Interviewer: What is the target?

Designer: A putative nucleotidyltransferase from Desulfosporosinus, possibly just one domain of it.

Interviewer: Its sequence is: MKGGIRITSIETKLLHRLEHLDEGQKNELLEFADGLIKSKGLPPVQDVLSLEDIKNTIVPYCTEYPIRKIGIFGSYARGEADEESDIDLVIEFDGEIGLLAFSGLKARLETSLKRKVDLAEPVTMFERIRTNMEKEVIVIYEKNNNDTCS

The starting design, a 93-residue minibinder, is: SYFEKLIEAFEKAEKGGEEELEEFYEAAEEYKEFLLEEAEENGLEEEELAQQKIEFAHDLLLALEVIKESKFRKRYWKKLRKEIKEYQELIAQ

Predicted structure:
Amino acid sequence: MKGGIRITSIETKLLHRLEHLDEGQKNELLEFADGLIKSKGLPPVQDVLSLEDIKNTIVPYCTEYPIRKIGIFGSYARGEADEESDIDLVIEFDGEIGLLAFSGLKARLETSLKRKVDLAEPVTMFERIRTNMEKEVIVIYEKNNNDTCS
Amino acid sequence: SYFEKLIEAFEKAEKGGEEELEEFYEAAEEYKEFLLEEAEENGLEEEELAQQKIEFAHDLLLALEVIKESKFRKRYWKKLRKEIKEYQELIAQ
Repeated sequence: MKGGIRITSIETKLLHRLEHLDEGQKNELLEFADGLIKSKGLPPVQDVLSLEDIKNTIVPYCTEYPIRKIGIFGSYARGEADEESDIDLVIEFDGEIGLLAFSGLKARLETSLKRKVDLAEPVTMFERIRTNMEKEVIVIYEKNNNDTCS
Repeated sequence: SYFEKLIEAFEKAEKGGEEELEEFYEAAEEYKEFLLEEAEENGLEEEELAQQKIEFAHDLLLALEVIKESKFRKRYWKKLRKEIKEYQELIAQ
């Protein structure tokens, strides 16, 4: 890594230094930066959610609604999400759910995750989209998940 | 009445396009505002039926956002028609 002749901003210098750090060390820098932001009285910076954070936020709803299975697909499943990405969820219920209850659940998830949520049932997806979703989906909840099938 | 206007807008939106859907959304907002004002003016904010009506109108607005994203999927319109009929039965008691 040799530019040699470039005029570099402080941001460029920081990026250069990050190339020498492992993920744990980078996390320590993020914590320090968050502390500086907090000490200035500024609100926390909102980042891309981890799949674990999404899962932990969603799982409590799985006891309140008749949910059989939920998966994550799209940019979050592919590891391509940014801070502006929607969270794409595919959901299956035990039996039929009304549109009003479905829409209420979507809105509650959006409030809890502080992101737009694209909540879809497999039966409402176009075939091409469903096929692509099935290739990448990460299941985060499944009711009565056992391996007794043989 | 506001409810009759809502039903007329629903029937147009079910058969129409994006303009009719937007008119239905506006009718639902007006219905919700009417219900809130009616409950406040008559001291009904804690009355169960008034709360159920307001909740229906709120959830209807959320459901219309879902329909808008799905671009008029016939399955969602069928569900909504059934739910509107259930609401009609509730308020007729």

Where is the site?

Designer: It covers a target helix carrying L99, L100, F102, S103, G104, K106 and A107, the loop from E96 to G98 that leads into it, and another loop with E121 and V123 to F126. The binder faces it with its third and fourth helices. All the structures and outcomes here come from computation, and none has been checked by experiment.

Interviewer: The first mutant changes the binder's E to W at position 83. What happens?

Designer: That is predicted to be severely damaging. E83, on the fourth helix, lies against the target's G98, L99 and L100 and hydrogen bonds to the backbone of L99 and L100. With tryptophan, no reliable complex emerges. The first turn of a helix has free backbone NH groups, and a bulky indole probably cannot cap them as a carboxylate does.

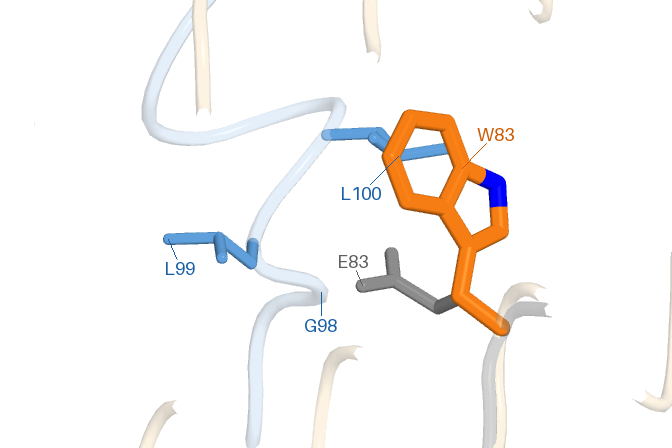
E to W at position 83, overlaid on the earlier design's pose near G98, L99 and L100, with the old side chain gray, the new one orange and target residues blue. Here and below, any dashes link polar atoms that lie close in one sampled model; only those that persist from model to model count as bonds in the text.

Interviewer: And E to D at position 83?

Designer: This change is predicted to be advantageous. Aspartate keeps the backbone hydrogen bonds and still rests against the target's G98 and L100, though it no longer packs against L99. The shorter side chain may hold the same cap with less flexibility to give up. This mutant becomes the running best.

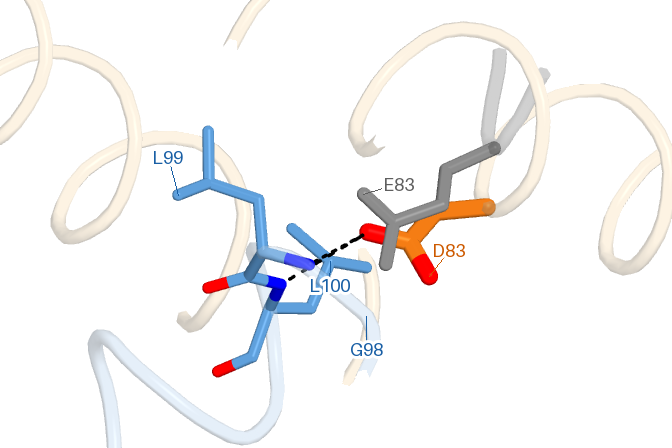
E to D at position 83, with the target's G98, L99 and L100.

Interviewer: What about L to F at position 80?

Designer: It is predicted to be highly damaging. The binder's L80, also on the fourth helix, only grazes the target's L99 and L100, yet phenylalanine leaves the binder without a dependable placement. Perhaps the ring disturbs the packing of the binder's own helices.

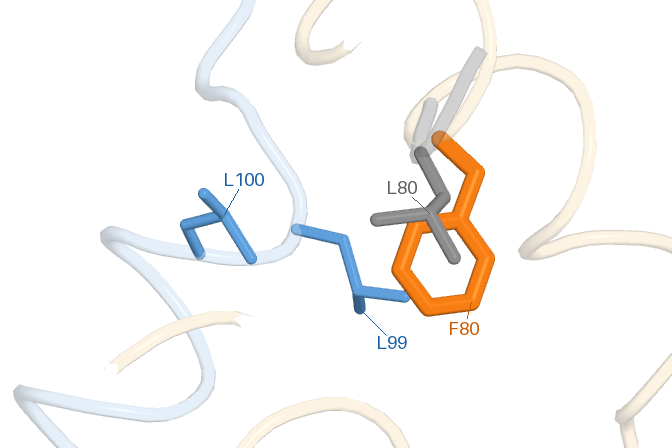
L to F at position 80, beside the target's L99 and L100.

Interviewer: On the third helix, how does D to L at position 59 fare?

Designer: Leucine is predicted to be advantageous there. Both residues lie against the target's L100, so the partner is unchanged, but a hydrophobic side chain now meets it in place of a charge. That likely spares the cost of stripping water from a carboxylate. The running best now carries L59 and D83.

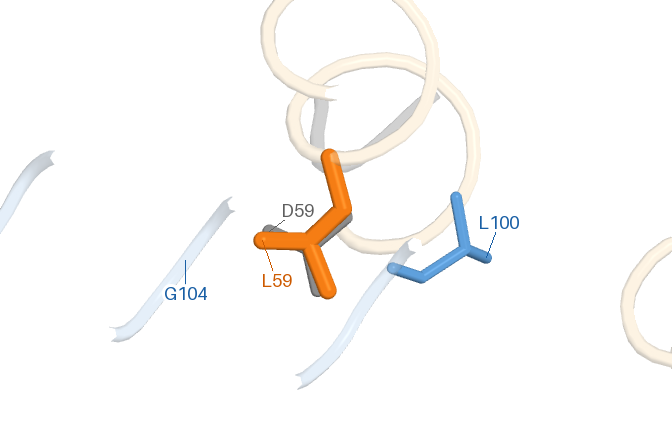
D to L at position 59, with the target's L100 and G104.

Interviewer: Suppose that becomes L to Q at position 59.

Designer: The change is predicted to be strongly damaging. Glutamine still touches the target's L100, but its amide finds no hydrogen bond across the interface. Since aspartate also does worse than leucine, I infer that this spot disfavors polar groups, charged or not.

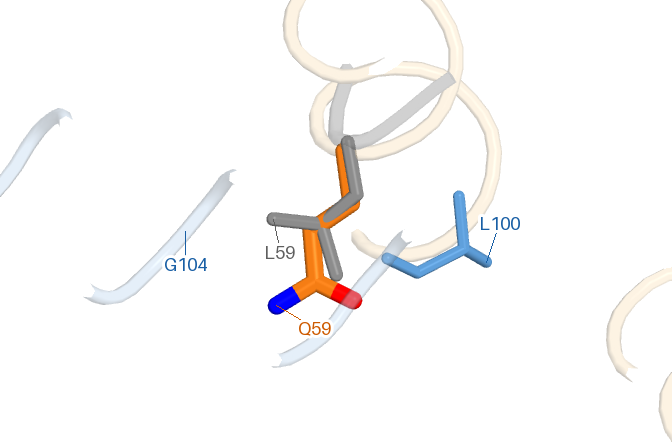
L to Q at position 59, near the target's L100 and G104.

Interviewer: What does F to V at position 56 do?

Designer: It is predicted to be tolerated, with no real gain or loss. The binder's F56, on the third helix, covers the target's L100, while the smaller valine hardly reaches it. The binder's L60 comes into contact with L100, which may compensate. The running best keeps F56.

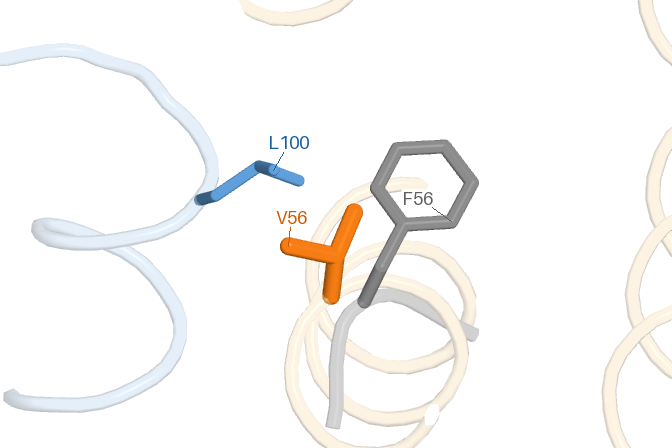
F to V at position 56, next to the target's L100.

Interviewer: And L to H at position 62?

Designer: Histidine is predicted to be very damaging. In the running best, L62 on the third helix sits against the target's S103 and A107. Histidine meets the same residues, while the binder's R73 loses touch with the target's F126. A rigid, polar ring plausibly suits this shallow surface less well than leucine.

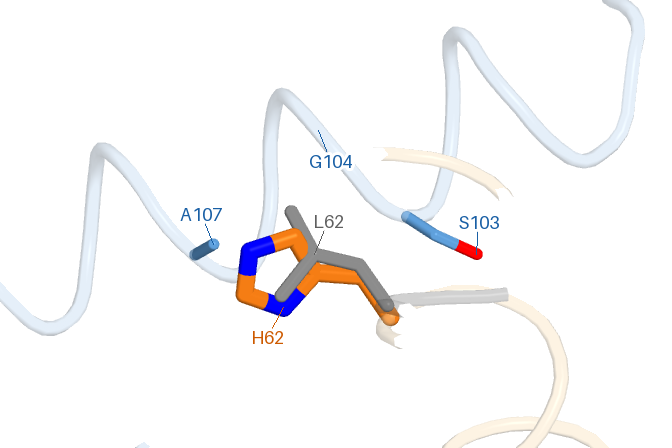
L to H at position 62, with the target's S103, G104 and A107.

Interviewer: How about L to Y at position 59?

Designer: That is predicted to be damaging, though less so than glutamine. Tyrosine keeps the contact with the target's L100 and extends to G104. Elsewhere, the binder's R73 loses its hydrogen bond to the T124 backbone and its contact with F126, and the binder's Y76 leaves T124. The larger ring may shift the binder, so leucine's size seems to matter along with its nonpolar character.

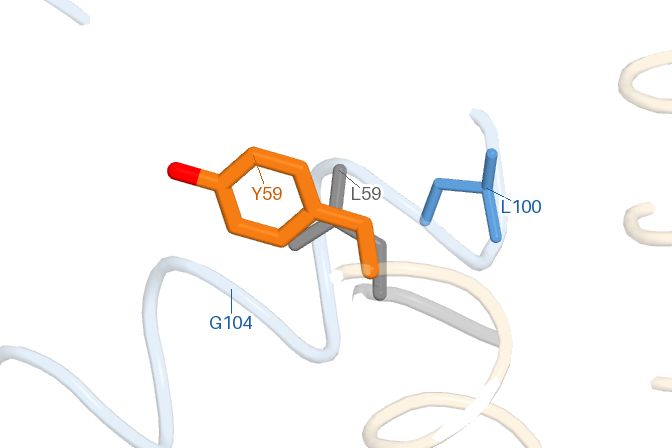
L to Y at position 59, alongside the target's L100 and G104.

Interviewer: What comes of Y to A at position 76?

Designer: Alanine is predicted to be tolerated, performing about as well as the running best. Y76, on the fourth helix, contacts the target's L99 and T124, and alanine retains only L99. The binder's F72 settles against T124 and F126 as R73 lets go of them. Those R73 contacts therefore look replaceable, and their loss alone is a weak explanation for other outcomes. Y76 stays.

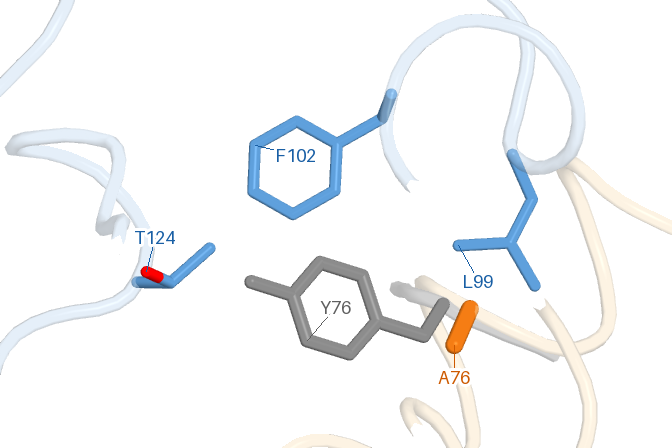
Y to A at position 76, with the target's L99, F102 and T124.

Interviewer: And F to W at position 56?

Designer: This is predicted to be tolerated, leaving things much as they are. Tryptophan lies on the target's L100 as phenylalanine does, and the binder's L60 and A63 join it there without a clear benefit. The position appears to accept hydrophobic side chains of quite different sizes. F56 remains.

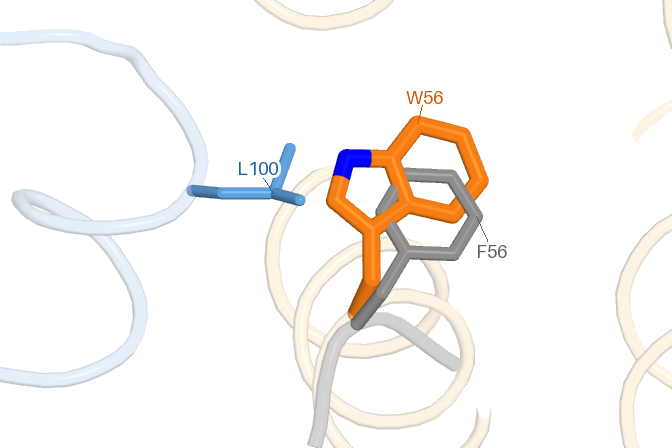
F to W at position 56, beside the target's L100.

Interviewer: What about L to V at position 80?

Designer: The change is predicted to be severely damaging. Valine packs against the target's L99, which leucine only brushes, and the binder's F72 picks up T124, M125 and F126 while R73 loses T124 and F126. These contacts don't explain so large a drop. With both a larger and a smaller residue faring badly, leucine may be needed for the binder's own packing.

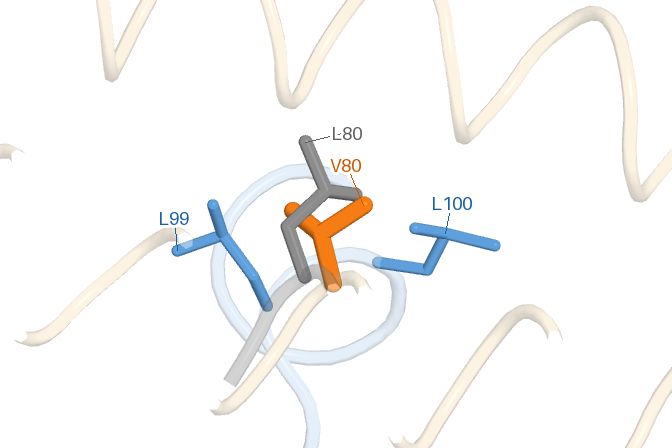
L to V at position 80, with the target's L99 and L100.

Interviewer: How does K to I at position 79 turn out?

Designer: Isoleucine is predicted to be damaging. In the running best, K79 on the fourth helix forms salt bridges with the target's E96 and E121, hydrogen bonds to the I97 backbone and touches L99. Isoleucine contacts only G98 and L99, and the binder's F72 again displaces R73 at the loop around T124. It probably offers too little in exchange for the lost polar bonds.

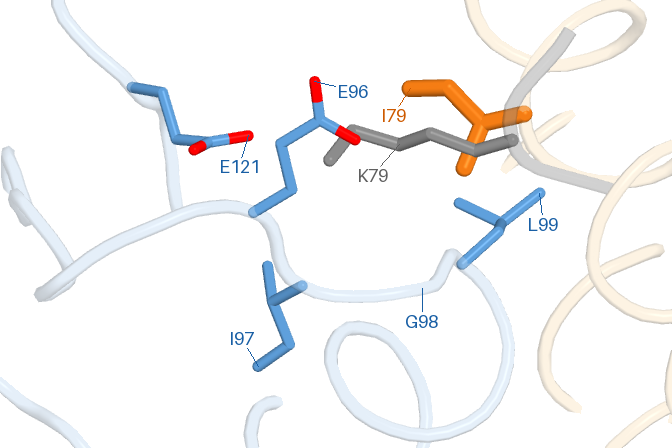
K to I at position 79, among the target's E96, I97, G98, L99 and E121.

Interviewer: And D to W at position 83?

Designer: It is predicted to be extremely damaging. Aspartate's hydrogen bonds to the backbone of the target's L99 and L100 are no longer possible, and no trustworthy arrangement of the complex appears. As with the replacement of glutamate, this suggests that the position needs a small capping group.

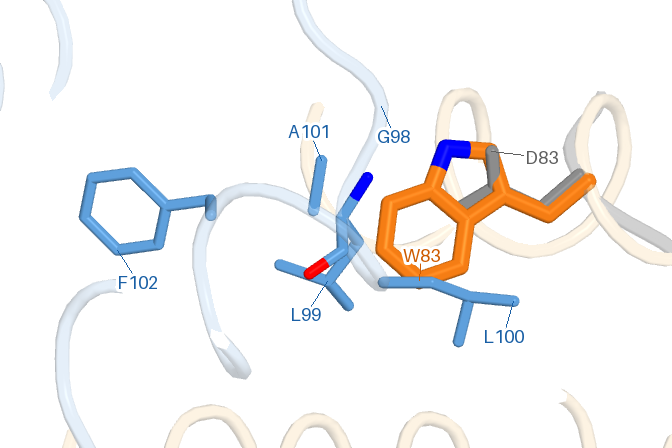
D to W at position 83, overlaid on the earlier design's pose near the target's G98, L99, L100, A101 and F102.

Interviewer: What happens with K to W at position 79?

Designer: Tryptophan is predicted to be tolerated, roughly level with lysine. It gives up the salt bridges and the backbone hydrogen bond, but spreads across the target's I97, G98, L99, F102 and E121. The binder's R75 now pairs with E121, L80 packs against L99 and R73 hydrogen bonds to T124, although R73 leaves F126 and Y76 leaves T124. Broad packing and the substitute salt bridge may provide what isoleucine cannot. The running best keeps K79.

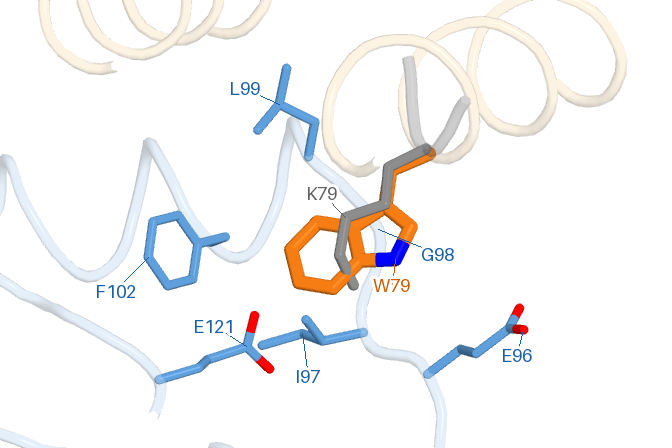
K to W at position 79, with the target's E96, I97, G98, L99, F102 and E121.

Interviewer: And R to Y at position 75?

Designer: That change is predicted to be advantageous. In the running best, R75 on the fourth helix touches only the target's V123. Tyrosine lies against E121, V123 and T124 and hydrogen bonds to E121, so its ring and hydroxyl both seem suited to this partly polar loop. The binder's V66 also gains L99, and K71 and F72 take over F126 and T124, respectively, from R73. This becomes the running best.

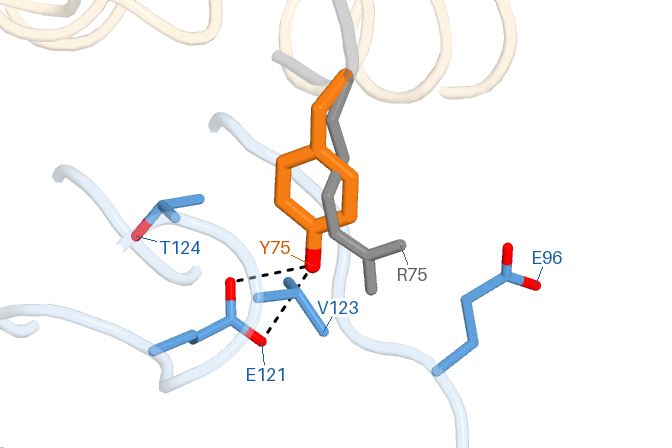
R to Y at position 75, near the target's E96, E121, V123 and T124.

Interviewer: Which design is best overall?

Designer: The one combining L59, Y75 and D83, which is predicted to be far better than the start and has a confidently modelled interface. Its sequence is: SYFEKLIEAFEKAEKGGEEELEEFYEAAEEYKEFLLEEAEENGLEEEELAQQKIEFAHLLLLALEVIKESKFRKYYWKKLRKDIKEYQELIAQ

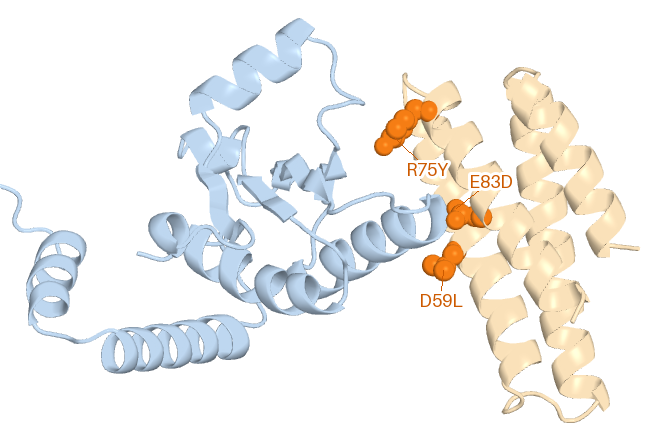
The whole final complex, with the target pale blue, the binder pale orange and side chains that differ from the start as orange spheres.

Interviewer: So what does this target want from a binder?

Designer: The predictions favor a carboxylate at binder position 83, preferably aspartate, capping the target helix at L99 and L100. They favor leucine at 59 against L100, at 62 against A107, and at 80, despite its light contact. The binder's A63, V66 and I67 add nonpolar cover over L99, though no mutant tests them. Tyrosine at 75 suits the loop from E121 to T124, while 79 does equally well with lysine's polar bonds or tryptophan's broad surface. Positions 56 and 76 look more forgiving. The choices to avoid are tryptophan at 83, polar residues or tyrosine at 59, histidine at 62, isoleucine at 79, and phenylalanine or valine at 80.